# Editing an antibody Fv against a Sphingomonas acyl carrier protein

The starting design is an antibody Fv modelled against an acyl carrier protein from Sphingomonas, where it sits on an acidic, largely helical surface. All structures and binding outcomes here are computed predictions, not measurements.

Target sequence: MDIASRVRIIASREFSRHIDDVQPETKLVTFGIDYIDIACLAIELQDRLGIELSHAELERLEKPTATVADLIGMVERAKVMA

Starting design: VH: QVQLVQSGAEVKKPGSSVKVSCKASGGTLSNVIVSWVRQAPGQGLEWMGWISTDSGDTNYAQKFQGRVIITADESSNTAYMELNSLKSEDTAVYYCAKSGYPFRSGGGYEYALLLYIWGQGTMVTVSS VL: DIVLTQTPLSLPVSLGDQASISCRSSQSVVHSNGNNYLHWYLQKPGQSPKLLIYKASNRASGVPDRFSGSGSGTDFTLKISRVEAEDLGVYFCSQNVNTLSVTFGAGTKLELK

Predicted complex (target, then binder):
């Protein structure tokens, strides 16, 4: 399973959304989440994917324009560093 | 799969200190908040404090200020809680718990203190 | 400090019953972002606590939908639509509205009659 699919599955579970609603173009704000949700997602991503996610990367996800693709890109960058 | 594995049970004399470890197995303590919570036998949960593993910043509940030291060693993926000047009322199970990242807000940080993943607990018995 | 008061402290049930647990806070637990920073944990016998509900009404991953949380401001309720044996244990509400500290309610023990 590729990184994008794994990230979408983890996010689907953490945000309690059907996988079909968690598309790369989907804006994170549409999930009605705040920084607690992003923090919990970060725990799951670090632990399940064996990566480290920087504070600065995660702060970018709070922007109203942030998408699932931005989330995937963050994880892909972290996998290269790992 | 992901676990916080704590050090084993301890029996201590009054006036001594205890240092409990909390190691992430199958996961990481990088860039998280680690909280410590205790539970005296038959009692409820009592939050003791936290450390941000990113910055090393700590915050302690006032009841424990001056007696508790919370540290983390990211290289060993382990957090520690040391409680000094032990008394019999410190007899409890001590838990570590993992929360997410601190977030920048205005001129400071906001801390997501949702206790998401818990260790198995460490029984500390203080008796003469 | 914000005090959380849980009622009842003990709730005897039969399997299949509905259960309702109250948590009231001494001050509002509404964060400046408008969300209620009131959470629920379950501690099953002999186990560490586990997150059940966060921000009043959001089920944690893997939590069955027979658990629901509701309320706002200072008055919160956890409901279990049909109690199963695995639901027995002590339920704690918790808050972190100021984001620097955590407080807990005293707990509600859900136990068989």
């Amino acid at each position: 399973m590729d990184i994008a699919s794994r990230v979408r599955i983890i996010a689907s579970r953490e945000f309690s959304r059907h996988i079909d609603d968690v598309q790369p173009e989907t804006k994170l704000v549409t999930f009605g989440i705040d920084y607690i949700d992003i923090a919990c997602l970060a725990i799951e991503l670090q632990d399940r994917l064996g990566i480290e996610l920087s504070h600065a990367e995660l702060e970018r996800l709070e922007k109203p324009t942030a998408t699932v693709a931005d989330l995937i890109g963050m994880v892909e960058r972290a996998k290269v560093m790992a | 799969q992901v676990q916080l594995v704590q050090s084993g049970a301890e029996v201590k004399k009054p006036g001594s200190s205890v240092k409990v470890s909390c190691k992430a197995s199958g996961g990481t303590l990088s860039n998280v908040i680690v909280s410590w919570v205790r539970q005296a036998p038959g009692q409820g949960l009592e939050w003791m404090g936290w450390i941000s593993t990113d910055s090393g910043d700590t915050n302690y509940a006032q009841k424990f200020q001056g007696r508790v030291i919370i540290t983390a060693d990211e290289s060993s993926n382990t957090a520690y809680m040391e409680l000094n000047s032990l008394k019999s009322e410190d007899t409890a199970v001590y838990y570590c718990a993992k929360s997410g990242y601190p977030f920048r807000s205005g001129g400071g940080y906001e801390y997501a203190l949702l206790l998401y993943i818990w260790g198995q607990g460490t029984m500390v018995t203080v008796s003469s | 400090d914000i005090v959380l008061t849980q009622t009842p402290l003990s709730l005897p049930v039969s399997l299949g019953d509905q259960a309702s647990i109250s948590c009231r806070s001494s001050q509002s637990v509404v964060h400046s972002n408008g969300n209620n920073y009131l959470h629920w944990y379950l501690q099953k016998p002999g186990q560490s606590p586990k997150l059940l509900i966060y921000k009043a009404s959001n089920r944690a991953s893997g939590v069955p939908d027979r658990f629901s949380g509701s309320g706002s401001g200072t008055d919160f309720t956890l409901k279990i639509s049909r109690v199963e044996a695995e639901d027995l244990g002590v339920y704690f509400c918790s808050q972190n509205v100021n984001t620097l500290s955590v407080t807990f309610g005293a707990g509600t023990k859900l136990e068989l009659k």

Binder residues carry H: (heavy chain) or L: (light chain) and are numbered sequentially along each chain. Target residues have no prefix.

CDR-H3 covers the middle of the site, with H:Tyr101 against His55 and Leu58, H:Leu114 against Ile36, and H:Tyr116 along Cys40, Ile43 and Glu44. CDR-H1 meets Gln46, Asp47 and Glu52, while the light chain gathers around Asp34 and Asp37. Each variant is made from, and compared with, the best design so far, called the parent.

## Variant 1

H:Gly100→Thr with H:Ala112→Met likely disfavors complex formation strongly. In the parent, these CDR-H3 residues lie close to the target: the glycine grazes Ala39 and Ile43, and the alanine rests on Tyr35 and Ile36. The variant has no reliable pose. Added bulk may crowd the interface, but neither edit can be singled out.

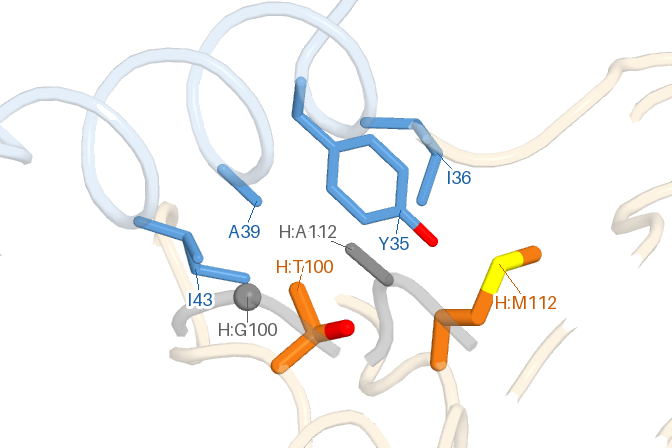
H:Gly100→Thr and H:Ala112→Met near Tyr35, Ile36, Ala39 and Ile43, with old side chains gray, new ones orange and target residues blue. Throughout, dashed lines are the polar contacts of just the one model drawn; the description keeps to bonds found in a majority of the models.

## Variant 2

One would expect H:Ala112→Gly with H:Tyr116→Leu to bind much more weakly than the parent. Leucine preserves packing on Cys40 and Ile43, but lacks the hydroxyl to hydrogen-bond with Glu14 and Glu44. Glycine only brushes Ile36 and Ala39, and CDR-H1 loses contacts with Gln46 and Asp47. Nonpolar packing alone seems a poor substitute at H:116, although the glycine may share the blame.

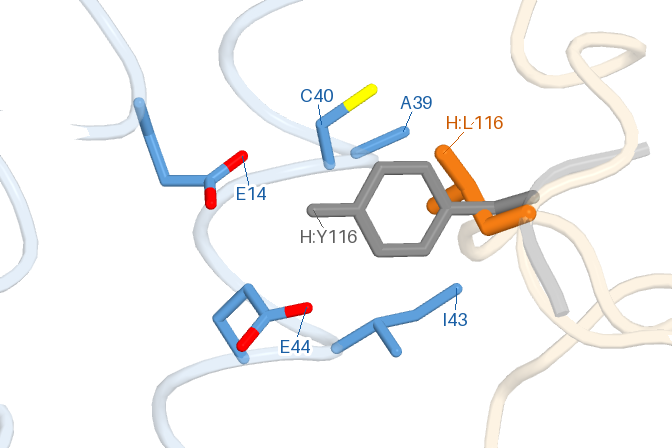
H:Tyr116→Leu beside Glu14, Cys40, Ile43 and Glu44.

## Variant 3

Bearing H:Gly100→Val and H:Tyr109→Lys, the binder is predicted to bind far less strongly. The edits put a branched side chain near Ala39 and Ile43 and remove a CDR-H3 ring that lay on His55. No dependable pose emerges. Both replacements of H:Gly100 accompany large losses, suggesting a need for its small size or backbone freedom, though neither occurs alone.

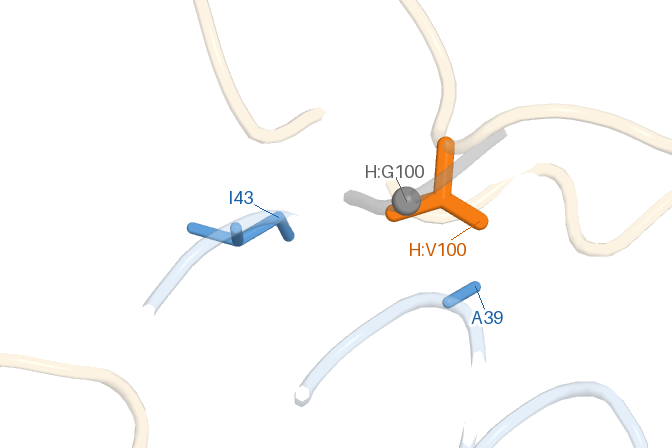
H:Gly100→Val beside Ala39 and Ile43.

## Variant 4

For H:Phe103→Arg with H:Tyr116→Ser, predicted binding is greatly weakened. The parent's phenylalanine, in CDR-H3, packs against Tyr35 and Glu62. Serine keeps a hydroxyl at H:116, but is probably too short to reach Glu14 and Glu44 or cover Ile43. Without a credible pose, that explanation remains an inference.

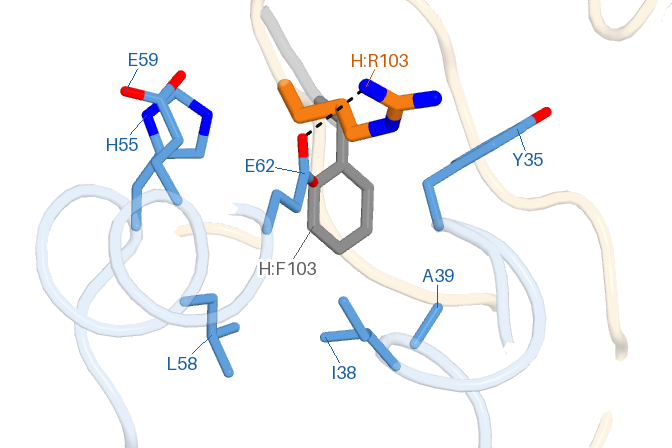
H:Phe103→Arg among Tyr35, His55, Leu58, Glu59 and Glu62.

## Variant 5

Together, H:Phe103→Arg, H:Glu110→Lys and L:Tyr54→Arg likely favor complex formation. H:Arg103 still packs on Glu62 and now forms a salt bridge with it. In the light framework, the tyrosine hydrogen-bonded to Asp37; L:Arg54 instead forms salt bridges with Asp37 and Glu14, hydrogen-bonds to the Glu14 backbone and leans on Cys40.

H:Lys110 gives up the glutamate's contacts with Tyr35 and finds no stable partner. Pairing arginines with target carboxylates plausibly outweighs that loss, and the tolerance of H:Arg103 here points to H:Ser116 as the likelier problem in variant 4. This variant becomes the parent.

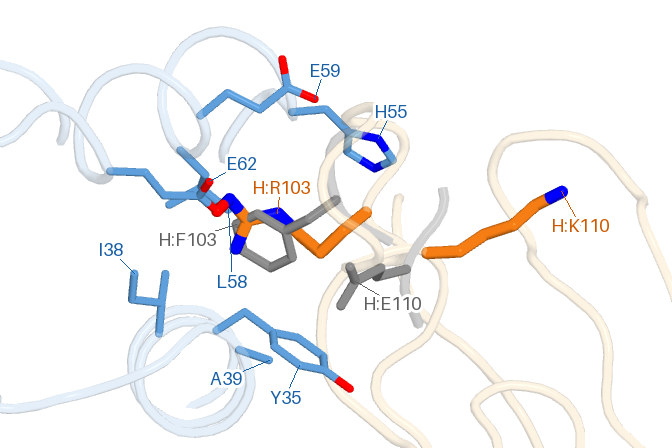
H:Phe103→Arg and H:Glu110→Lys with Tyr35, His55, Glu59 and Glu62.

## Variant 6

One would expect L:Asn35→Gln with L:Tyr37→Val to bind about as tightly as the parent. Both CDR-L1 positions lose their hydrogen bonds to Asp34. Glutamine still touches that residue, and valine retains packing on Ile36 but not Tyr35. New heavy-chain contacts with Ile38 and Ala39 may compensate. The parent is kept.

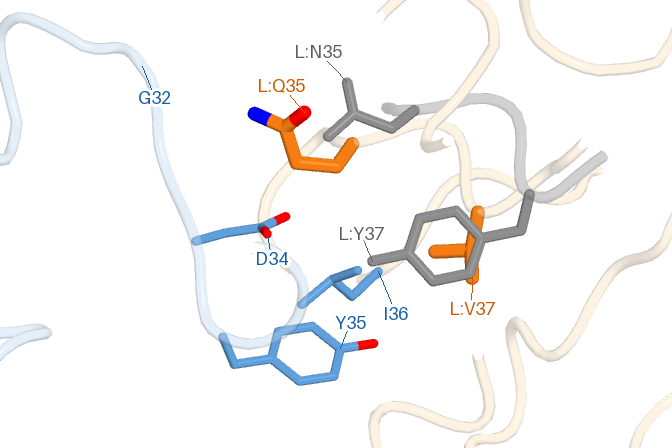
L:Asn35→Gln and L:Tyr37→Val beside Asp34, Tyr35 and Ile36.

## Variant 7

With L:Asn33→Thr and L:Tyr37→Val, predicted binding is essentially unchanged. Threonine trades a hydrogen bond to Asp34 for packing on Tyr35, and valine again rests only on Ile36. CDR-L1 can apparently spare some of its bonds to Asp34, perhaps because L:Lys55 also pairs with that carboxylate. Neither edit is retained.

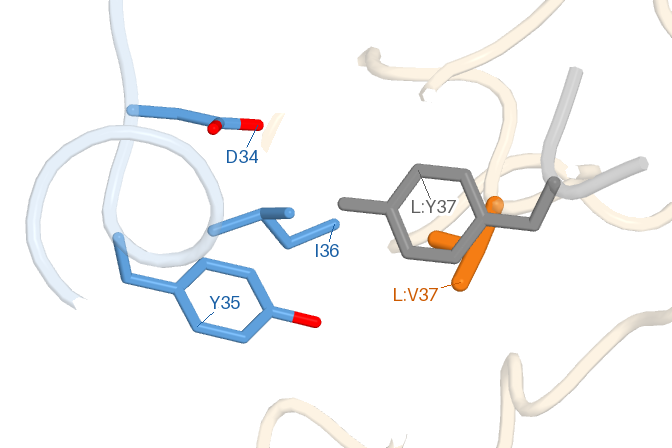
L:Tyr37→Val with Asp34, Tyr35 and Ile36.

## Variant 8

For H:Ala112→Ser with L:Asn96→Tyr, predicted binding stays about level. Serine, like the parent's alanine, only skims Tyr35, Ile36 and Ala39. The tyrosine turns a glancing CDR-L3 contact with Ile36 into packing, while H:Arg103 stops packing on Glu62. These small changes may cancel, and the parent stands.

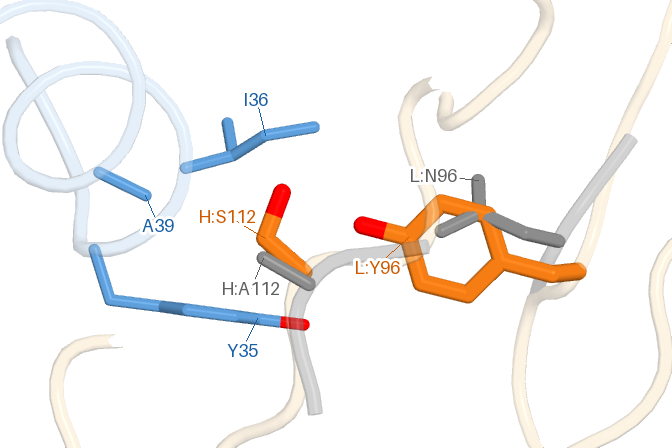
H:Ala112→Ser and L:Asn96→Tyr around Tyr35, Ile36 and Ala39.

## Variant 9

Combining H:Gly27→His, H:Ser105→Tyr and L:Lys55→Tyr likely disfavors complex formation strongly. The glycine (CDR-H1) and serine (CDR-H3) have only marginal contacts, with Asp47 and with Glu59 and Glu62 respectively. The CDR-L2 lysine, however, forms salt bridges with Asp34 and Asp37, which neutral tyrosine cannot do. Lost charge is a plausible cause, but no pose is firm enough to rule out crowding by the new rings.

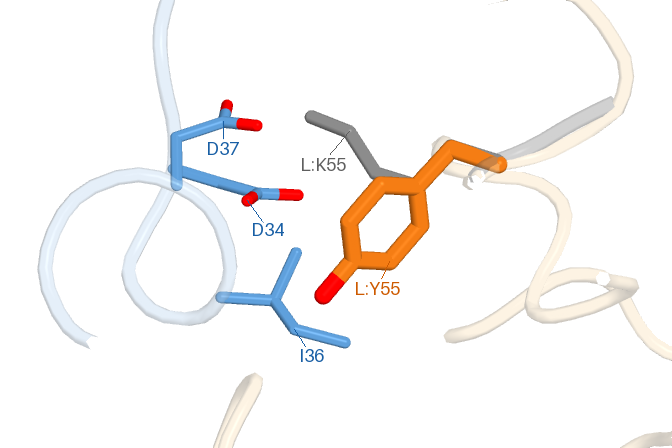
L:Lys55→Tyr, laid onto the parent's pose, beside Asp34, Ile36 and Asp37.

## Variant 10

One would expect the variant with H:Tyr109→Val, H:Ala112→Ile and H:Leu114→Trp to bind much more weakly. H:109 has no lasting target contact in either this variant or its parent. Isoleucine packs on Ile36, while tryptophan leaves the leucine's place on Ile36 for Cys40 and Ile43. H:Tyr116, which uses that same patch, loses its hydrogen bond to Glu14. The larger hydrophobes may therefore disturb an existing fit.

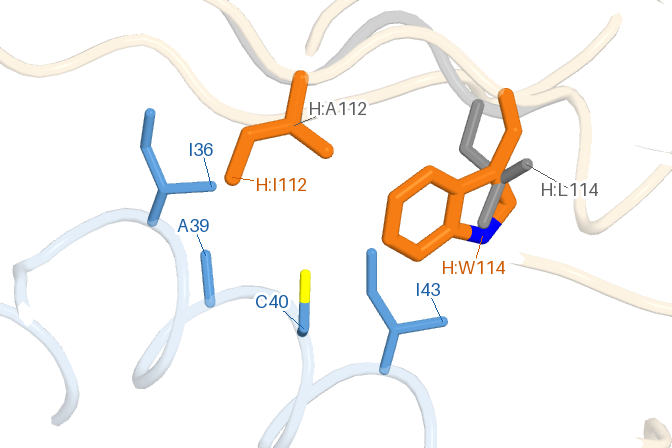
H:Leu114→Trp and H:Ala112→Ile near Ile36, Cys40 and Ile43, with the parent laid onto the new pose.

## Variant 11

Bearing H:Ser30→Tyr and H:Ala112→Arg, the binder is predicted to bind more strongly. In CDR-H1, tyrosine loses the serine's hydrogen bond to Glu52 but still packs there, and its backbone bonds to Gln46. Arginine packs against Tyr35 and Ile36, which alanine only skimmed. H:Asn31 also bonds to the Leu53 backbone, and H:Tyr101 gains contacts with Tyr35.

H:112 can thus accept a long side chain. Arginine makes no salt bridge here, so any benefit may come from its flexible stem or the target's overall negative charge. Both edits enter the new parent, with the credit undivided.

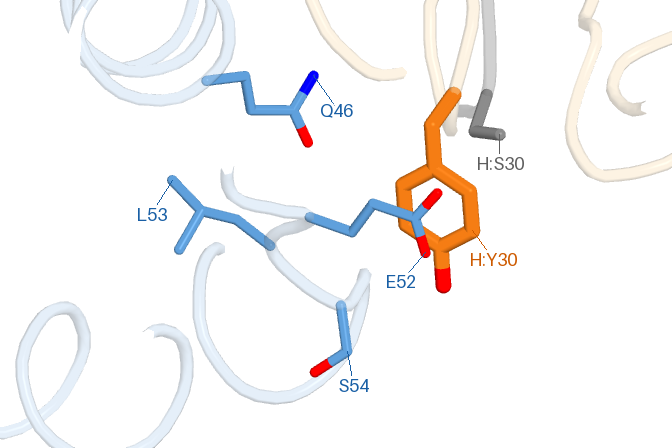
H:Ser30→Tyr beside Gln46, Glu52 and Leu53.

## Variant 12

For L:Asn33→Gln with L:Arg54→Tyr, predicted binding is sharply weakened. The asparagine only grazes Asp34 in this parent, whereas the arginine bridges Glu14 and Asp37. No convincing pose remains. Since L:33 tolerated threonine earlier, losing the arginine is the likelier cause.

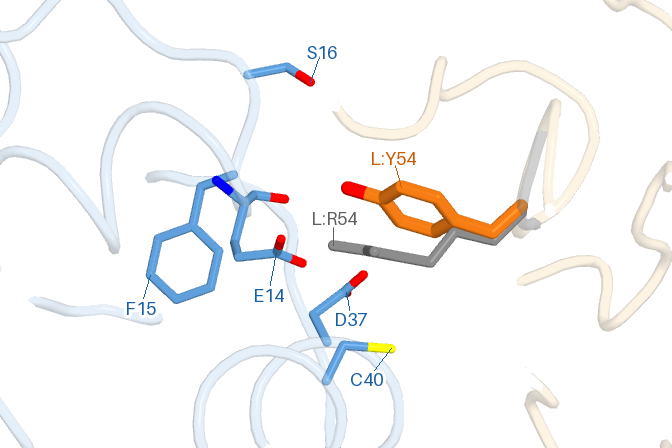
L:Arg54→Tyr, laid onto the parent's pose, near Glu14, Asp37 and Cys40.

## Variant 13

The reversions H:Tyr30→Ser, H:Arg112→Ala and L:Arg54→Tyr likely disfavor complex formation strongly. They remove side chains that rest on Glu52, cover Tyr35 and Ile36, and pair with Glu14 and Asp37, leaving no trustworthy pose. This sequence differs from variant 5 only at L:54, so the comparison isolates L:Arg54 as important to predicted binding in that background.

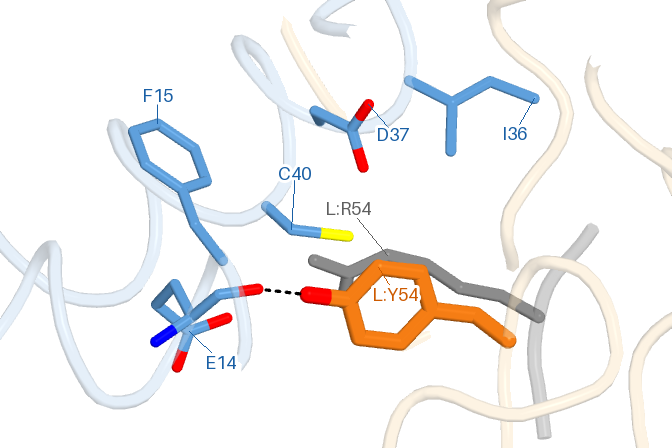
L:Arg54→Tyr with Glu14, Ile36, Asp37 and Cys40.

## Variant 14

One would expect H:Ser99→Tyr with L:Lys55→Leu to bind far more weakly. Leucine might preserve the lysine's packing on Ile36, but cannot pair with Asp34 and Asp37. Tyrosine adds bulk in CDR-H3, where serine just touches Ile43. The pose is again undetermined. Both neutral replacements of L:Lys55 accompany large losses, consistent with a need for its charge, though other edits confound each.

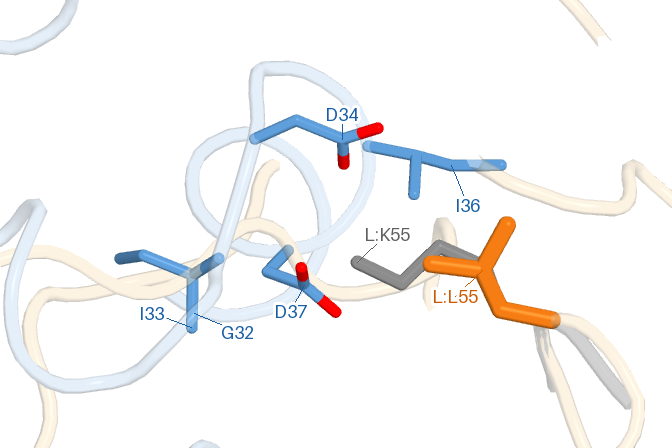
L:Lys55→Leu, laid onto the parent's pose, beside Asp34, Ile36 and Asp37.

## Variant 15

With H:Asn31→Tyr, H:Val32→His and H:Lys98→His, the binder is predicted to bind much less strongly. Tyrosine packs on His55 but loses the asparagine's hydrogen bonds to it and to the Leu53 backbone. H:His32 lacks even the valine's light contact with Gln46. At the base of CDR-H3, the shorter, mostly neutral H:His98 keeps Ile43 but loses the salt bridge to Asp47. H:Val2 and H:Thr28 also disengage from Asp47, suggesting that this whole edge loosens.

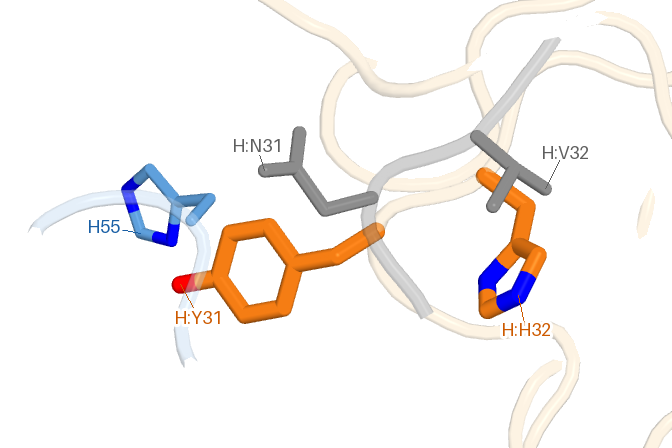
H:Asn31→Tyr and H:Val32→His near His55, with the parent laid onto the new pose.

## Variant 16

For H:Arg103→Phe with L:Arg54→Tyr, predicted binding falls steeply. Neutral rings replace the charges that pair with Glu62, Glu14 and Asp37, and no reliable pose is found. Because every return to L:Tyr54 has fared this way, the contribution of H:Arg103 remains unresolved.

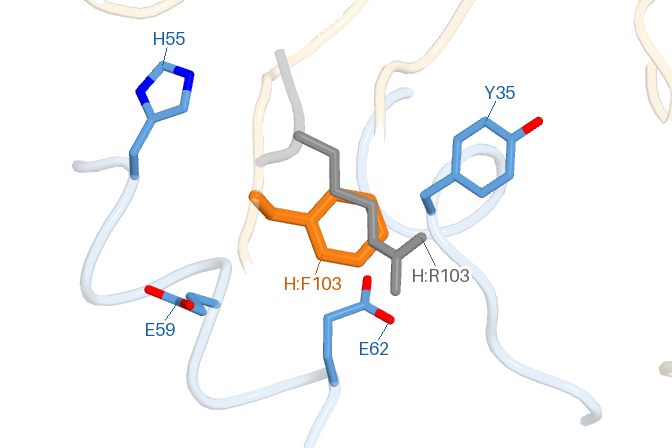
H:Arg103→Phe among Tyr35, His55, Glu59 and Glu62.

## Variant 17

H:Tyr101→Gln with H:Lys110→Glu likely favors complex formation. The tyrosine packed on Tyr35, Ile38, Ala39 and Leu58 and hydrogen-bonded to Glu62. Glutamine keeps the Leu58 contact and a backbone bond to Tyr35, and adds hydrogen bonds to the His55 side chain and the backbones of Leu53 and His55. An amide, able both to donate and to accept, suits these polar groups.

Elsewhere, H:Arg104 gains a salt bridge to Glu59 and H:Asp54 a hydrogen bond to His55. Neither residue at H:110 holds a target contact, making glutamine the likelier contributor, though it is not isolated. Both edits are kept.

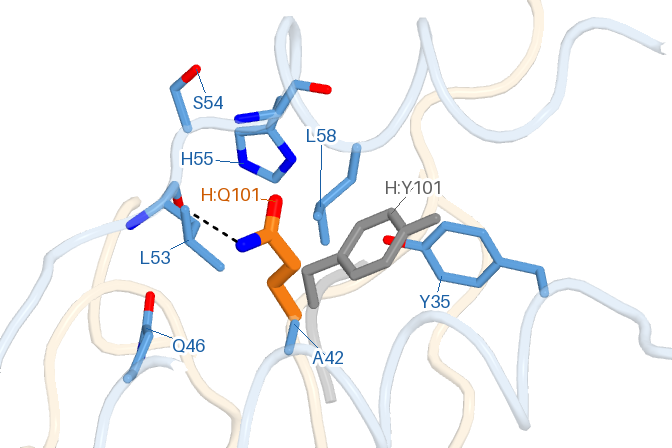
H:Tyr101→Gln beside Tyr35, Leu53, His55 and Leu58.

## The final design and what the target wants

Variant 17 is the best overall, with a confidently modelled interface and predicted binding far stronger than at the start. It carries H:Ser30→Tyr, H:Tyr101→Gln, H:Phe103→Arg, H:Ala112→Arg and L:Tyr54→Arg; H:110 is back to its original glutamate.

Final design: VH: QVQLVQSGAEVKKPGSSVKVSCKASGGTLYNVIVSWVRQAPGQGLEWMGWISTDSGDTNYAQKFQGRVIITADESSNTAYMELNSLKSEDTAVYYCAKSGQPRRSGGGYEYRLLLYIWGQGTMVTVSS VL: DIVLTQTPLSLPVSLGDQASISCRSSQSVVHSNGNNYLHWYLQKPGQSPKLLIRKASNRASGVPDRFSGSGSGTDFTLKISRVEAEDLGVYFCSQNVNTLSVTFGAGTKLELK

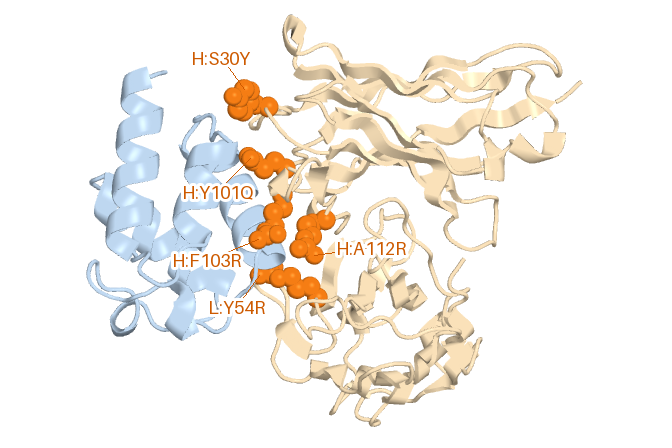
The final complex, with the target pale blue, the binder pale orange and side chains that differ from the start as orange spheres.

The predictions favor long, positive side chains placed against particular carboxylates. The best-supported is L:Arg54, between Glu14 and Asp37. Others are L:Lys55 at Asp34 and Asp37, H:Lys98 at Asp47, H:Arg103 at Glu62 and H:Arg104 at Glu59. Positive charge without a partner, as at H:110, appears dispensable.

They also favor amides at H:31 and H:101 for His55 and the nearby backbone, and tyrosine at H:116, where it combines packing on Cys40 and Ile43 with hydrogen bonds to Glu14 and Glu44. H:Leu114 covers Ile36, while H:Tyr30 on Glu52 and H:Arg112 on Tyr35 are supported as a pair. CDR-L1 is more forgiving.

Although most of this evidence comes from combined edits, the predictions argue against neutralizing the paired charges, shortening H:Tyr116, or adding bulk at H:99, H:100 and H:114.